Scientist: The starting design is a 94-residue minibinder against a carrier domain-containing protein from Actinomycetes. How does it sit?

Target: MSADLSTIDDAVRDNLSRVLSKPVDPADFDPDRDLAEGYGLTSMQKVMFLMSACDDTGVALETFTEPDVAAMKTLRDVTDALAGAVAG

Starting design: SEEEAKAAYDAQLYLVENEGIFRGDEEALRLLELIRRFRRSRSREDAEEIVRRQRALFMRHANAPISMGQALRILRKFSRIKRIVLRLAAEAAA

The predicted pose of the binder on its target:
Amino acid sequence: MSADLSTIDDAVRDNLSRVLSKPVDPADFDPDRDLAEGYGLTSMQKVMFLMSACDDTGVALETFTEPDVAAMKTLRDVTDALAGAVAG
Amino acid sequence: SEEEAKAAYDAQLYLVENEGIFRGDEEALRLLELIRRFRRSRSREDAEEIVRRQRALFMRHANAPISMGQALRILRKFSRIKRIVLRLAAEAAA
């Protein structure tokens, strides 16, 4: 069963919560807040969280180039990118 | 094939020798030795342990001050190793 947008959003929020040093309830993330500036997300944390979210949604991490990953600045950016990759 | 098993070992060796965050990291060395053991055993248990240890090793370095490009290169090598060992273990079980 392919992931839908709601399932993808849940996976992204859960994985972001798991990589951050300070716990944030997945439901409380602002989808438009800059991840680095607003939540202190490091490069390693970002790549780690993206890998985990890709695994959960069935997207191959290789789908995304380094510029693609750099351009994902918000939770919404990540969710939209994964949804686009799932849709094909 | 043994060529693919060697490639998985060589990928981990490259990381140990060329990525500074793994300098002196005993867990990166243990993973290299586990892949060496897997080349002979081809067991699902060893393959699953390799995958589990890859994640743990990456998490140990979660706060490392490395570039996005370096982080992606490391993860891509881990992904290649994972694909190889899981496939070879499945082939050996068949």

Colleague: Every structure and binding outcome here comes from computation, not experiment. The binder's helix 4 lays Met68, Ala71, Leu72 and Leu75 across a hydrophobic patch that includes target Val47, Met51 and Val69. Binder Phe58, on helix 3, meets target Met44 and Met48, while binder Lys82 and Arg83 form salt bridges with target Asp55 and Glu62.

Scientist: In the first trial, does G69H bind more tightly or more loosely than the start?

Colleague: Neither; predicted binding is similar. On helix 4, histidine keeps glycine's backbone hydrogen bond to target Glu66 and adds one from its side chain, without evident benefit. The start remains the running best.

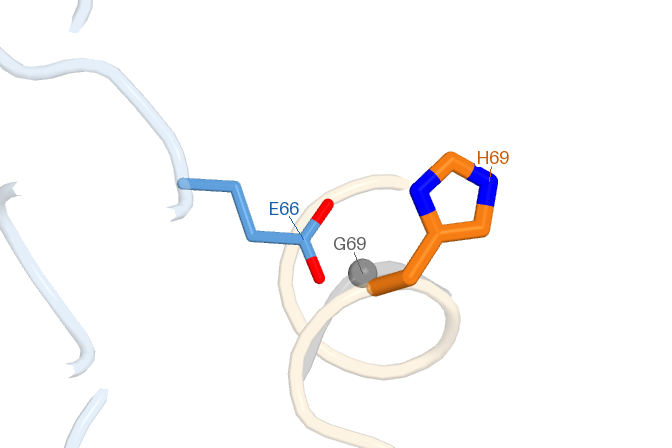
G69H beside target Glu66, with the old side chain gray, the new orange and target residues blue. Dashes in these pictures mark polar contacts in a single prediction; the text counts only contacts that most of the models share.

Scientist: How does R55W with L72Y rank?

Colleague: Far higher in the predictions, becoming the running best. On helix 3, Arg55 only grazes target Ser52, whereas tryptophan's broad ring covers target Arg18, Val19, Met48 and Ser52. Binder Tyr72 trades target Val47 for Thr65 and hydrogen-bonds to the target's Phe64 backbone, which binder Arg76 releases. Either substitution could explain the gain.

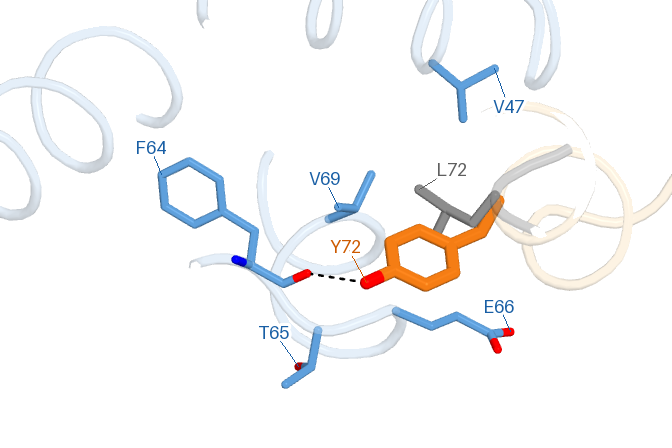
L72Y among target Val47, Phe64, Thr65, Glu66 and Val69.

Scientist: Does reverting with Y72L outperform the running best?

Colleague: No, predicted performance is on par, so Tyr72 stays. Leucine loses the hydrogen bond but reaches target Val47 and Leu61. This variant differs from the start only by Trp55, which therefore appears responsible for the earlier gain.

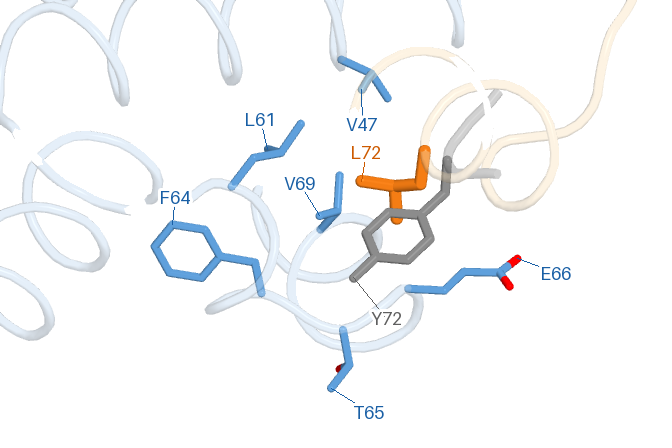
Y72L near target Val47, Leu61 and Phe64.

Scientist: What is expected from F78W, S79R and K82I together?

Colleague: Probably unchanged binding. Along helix 4, Arg79 gains a salt bridge to target Asp55 as Ile82 gives one up, so the two may cancel. Binder Phe78 skims target Met51, while Trp78 makes no lasting contact.

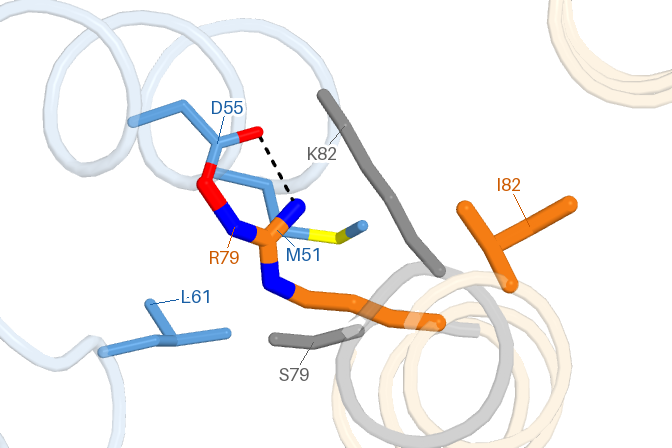
S79R and K82I with target Met51, Asp55 and Leu61.

Scientist: Does R76K bind less well than the running best?

Colleague: No, about as well, by prediction. Binder Arg76 now only brushes target Glu62, and lysine finds no steady partner, so little seems at stake.

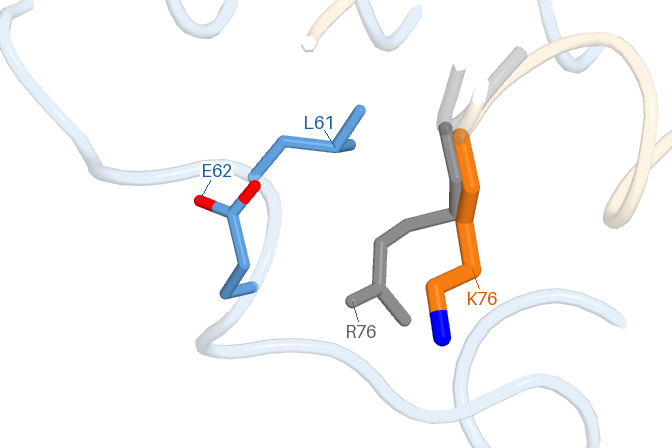
R76K near target Leu61 and Glu62.

Scientist: Does A71R tighten or loosen binding?

Colleague: It is predicted to loosen it greatly. Binder Ala71 nestles against target Ser43 and Val47. The arginine variant cannot be placed reliably, possibly because a long, charged side chain has no room there.

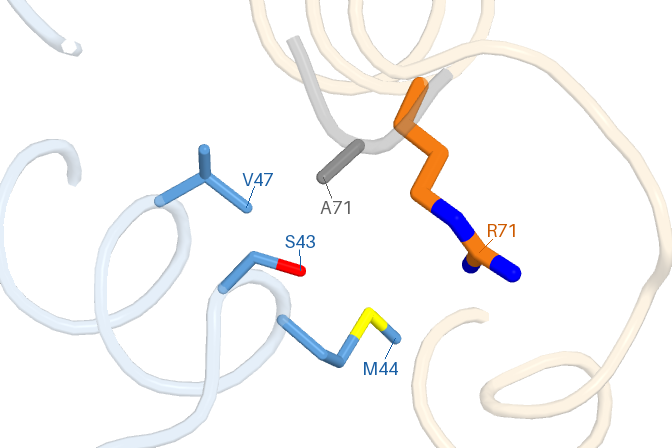
A71R with target Ser43, Met44 and Val47.

Scientist: Where does Y72F rank?

Colleague: Below the running best in predicted binding. Phenylalanine touches target Val47 but lacks the hydroxyl for bonding to the target's Phe64 backbone. Leucine manages without that bond, so perhaps a bulky ring pays its way here only when it also makes the bond.

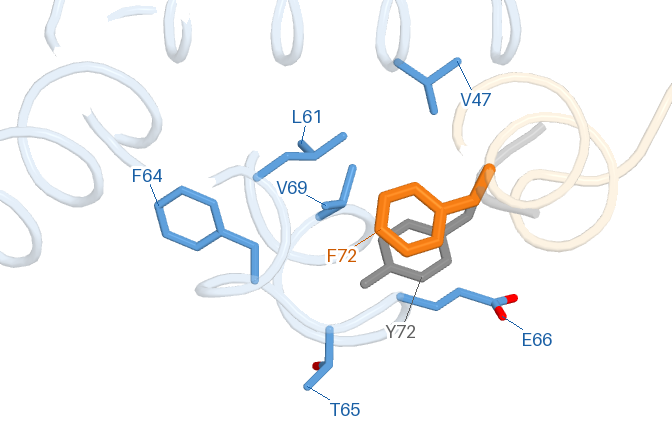
Y72F among target Val47, Phe64, Glu66 and Val69.

Scientist: Does L75R outperform the running best?

Colleague: No, it is predicted to underperform badly. Arginine meets the same target residues as leucine: Val47, Met51 and Leu61. The likely cost is burying a charge among hydrophobic side chains.

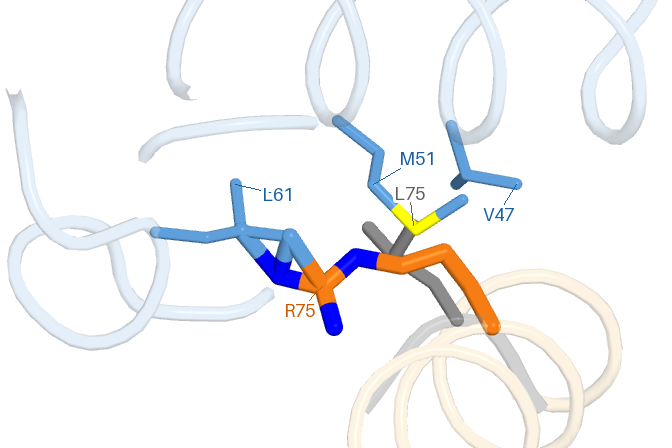
L75R against target Val47, Met51 and Leu61.

Scientist: What is the expected outcome of M59E, Y72L and R76K?

Colleague: Probably improved binding, and all three carry forward. Binder Lys76 now lies against target Leu61 and Glu62 and takes over Tyr72's hydrogen bond to the target's Phe64 backbone. Binder Leu72 also reaches target Leu61, while Glu59, on helix 3, largely gives up methionine's contact with target Met48. Y72L and R76K are each neutral alone, so they may cooperate, or M59E may contribute.

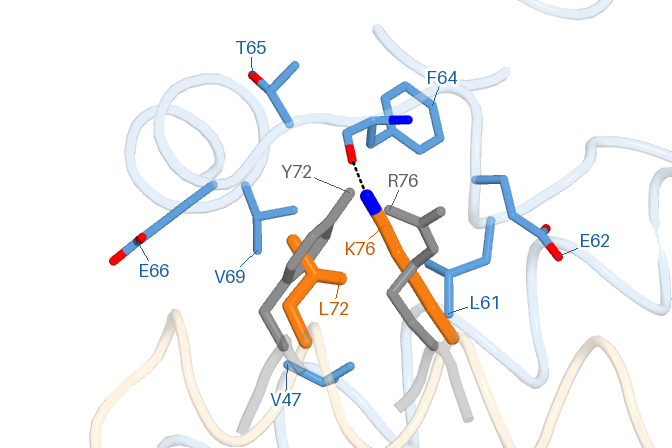
Y72L and R76K near target Leu61, Glu62 and Phe64.

Scientist: Does Q12F with W55R bind less well?

Colleague: Yes, less well, as modelled. Binder position 12, on helix 1, makes no steady contact either way. Arg55 hydrogen-bonds to target Ser52 but forfeits tryptophan's broad packing, the likelier cause, though this trial cannot separate the two.

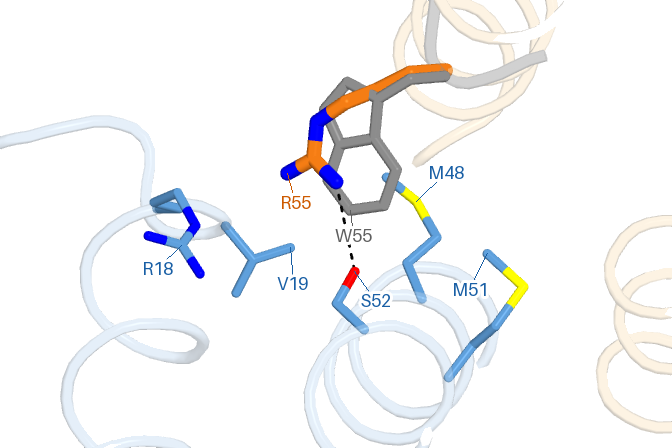
W55R beside target Arg18, Val19, Met48 and Ser52.

Scientist: Is binding tighter or looser with R83Y?

Colleague: Neither, by prediction. In the running best, Arg83 on helix 4 has no stable hold on the target, and tyrosine gains none.

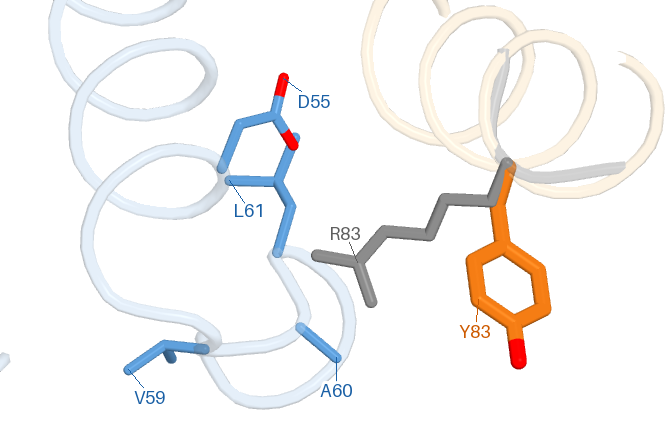
R83Y with target Asp55, Val59, Ala60 and Leu61.

Scientist: How does the combination of W55M, M68Q and S79Q rank?

Colleague: Far below the running best in the predictions. Binder Met55 only skims target Met48 and Met51, and Gln68 loses target Ser43 and Lys46. Binder Gln79 adds hydrogen bonds to target Asp55 and the Val59 and Leu61 backbones, but these apparently cannot offset the lost packing.

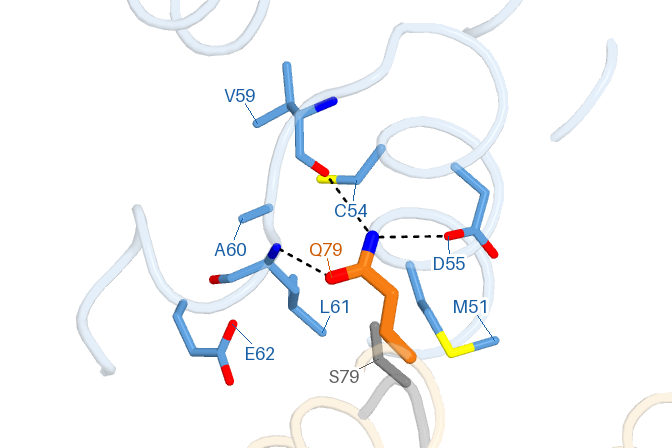
S79Q among target Met51, Asp55, Val59 and Leu61.

Scientist: Does A71L with L72V outperform the running best?

Colleague: No, its computed performance is far worse. Binder Ala71 fits against target Ser43, Met44 and Val47, and Leu72 against target Leu61, Glu66 and Val69. The variant has no dependable bound arrangement. Crowding at 71 would echo A71R, but the shorter valine may also matter.

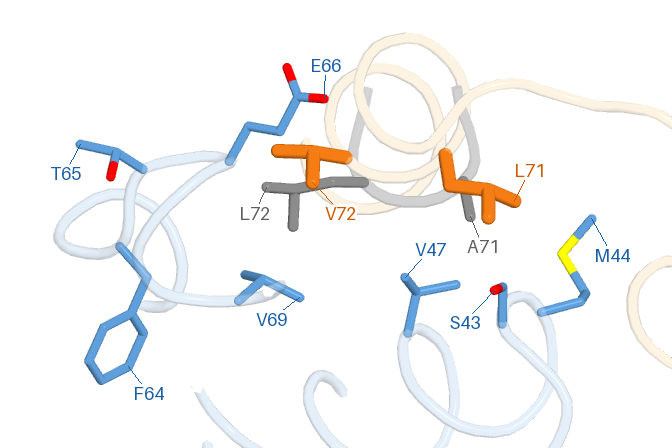
A71L and L72V with target Ser43, Met44, Val47, Glu66 and Val69.

Scientist: What is expected of W55Q with S79N?

Colleague: Probably much diminished binding. Binder Gln55 retains little of tryptophan's packing, and Asn79 only grazes target Met51 and Leu61, where serine sits snugly. Binder Leu75 also slips off target Met44 and Met48, suggesting a wider loosening.

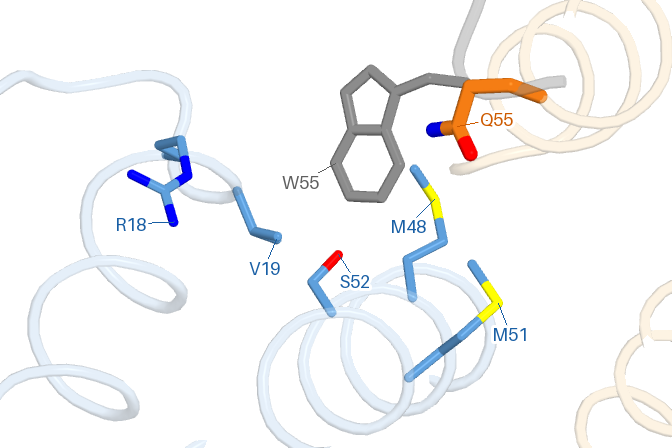
W55Q near target Arg18, Val19, Met48 and Met51.

Scientist: Does A71M bind less well?

Colleague: Yes, far less well, by prediction. Methionine keeps alanine's target neighbours, but binder Trp55 loses target Arg18 and Val19, and binder Phe58 loses target Met51. Even uncharged bulk here seems to lever helix 3 away.

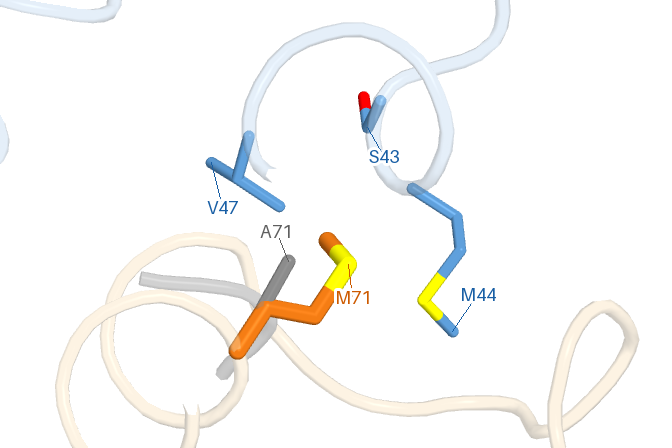
A71M against target Ser43, Met44 and Val47.

Scientist: Does F78V bind more tightly or more loosely?

Colleague: More tightly, as modelled, making it the running best. On helix 4, Phe78 has no steady contact, whereas valine settles against target Met51, although binder Phe58 loses that residue. The compact side chain may simply fit better.

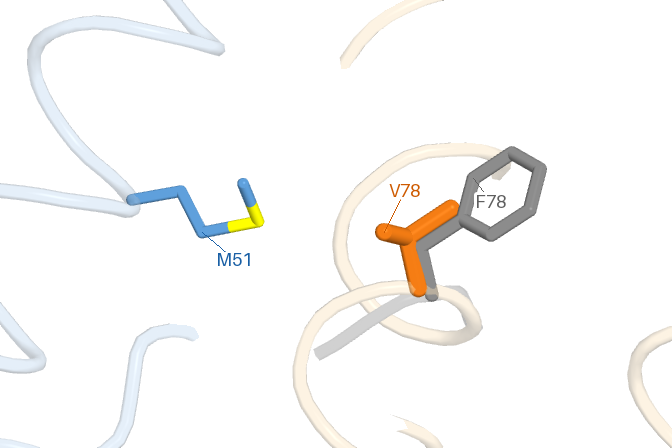
F78V beside target Met51.

Scientist: Where does W55R alone rank?

Colleague: Below the running best in predicted binding. Tryptophan spans target Arg18, Val19, Met48, Met51 and Ser52, while arginine merely brushes Arg18, a like charge. This isolates the cost of replacing Trp55, probably through lost packing.

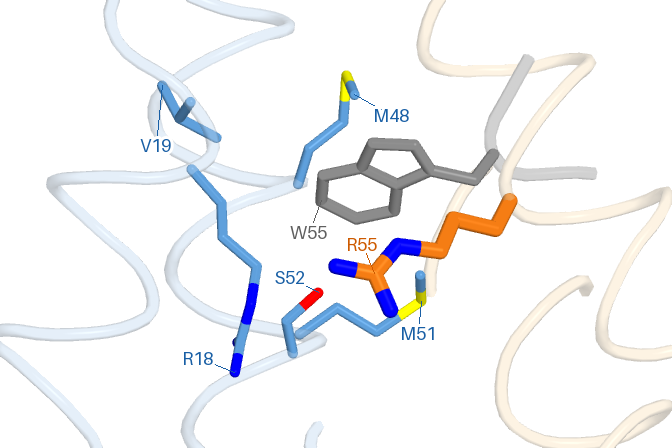
W55R with target Arg18, Val19, Met48, Met51 and Ser52.

Scientist: Do L72R, V78M and S79V together outperform the running best?

Colleague: No, they are predicted to fall far short. Binder Arg72 bonds to the target's Phe64 backbone but abandons leucine's packing against target Leu61, Glu66 and Val69. Met78 loses target Met51, and Val79 loses target Leu61. No single substitution can be assigned the drop.

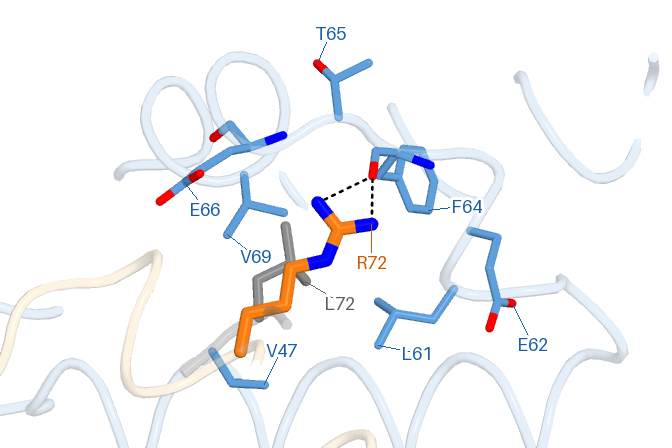
L72R among target Leu61, Phe64, Glu66 and Val69.

Scientist: Which design is best overall?

Colleague: The one carrying R55W, M59E, R76K and F78V. Its predicted binding is far better than the start's, and its interface is confidently modelled.

Final design: SEEEAKAAYDAQLYLVENEGIFRGDEEALRLLELIRRFRRSRSREDAEEIVRRQWALFERHANAPISMGQALRILKKVSRIKRIVLRLAAEAAA

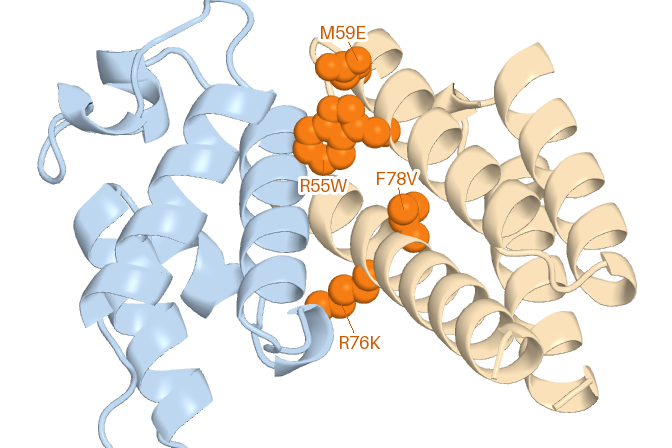
The final complex, with the target pale blue, the binder pale orange and side chains that differ from the start as orange spheres.

Scientist: What does this target want from a binder?

Colleague: The predictions favor close hydrophobic packing from helices 3 and 4. That means a broad tryptophan at binder position 55, reaching from target Val19 to Met51, a small alanine at 71, leucines at 72 and 75, and a compact valine at 78. Tyrosine is also tolerated at 72, and binder Phe58, Met68 and Ser79 fill out the packing. Among polar contacts, binder Lys76, paired with Leu72, bonds to the target's Phe64 backbone, and binder Lys82 and Arg83 meet target Asp55 and Glu62, though Arg83 appears replaceable.

The predictions disfavor bulk at binder position 71, a buried charge at 75, phenylalanine at 72 and loss of the ring at 55. Extra hydrogen bonds are not expected to rescue a design that gives up its packing.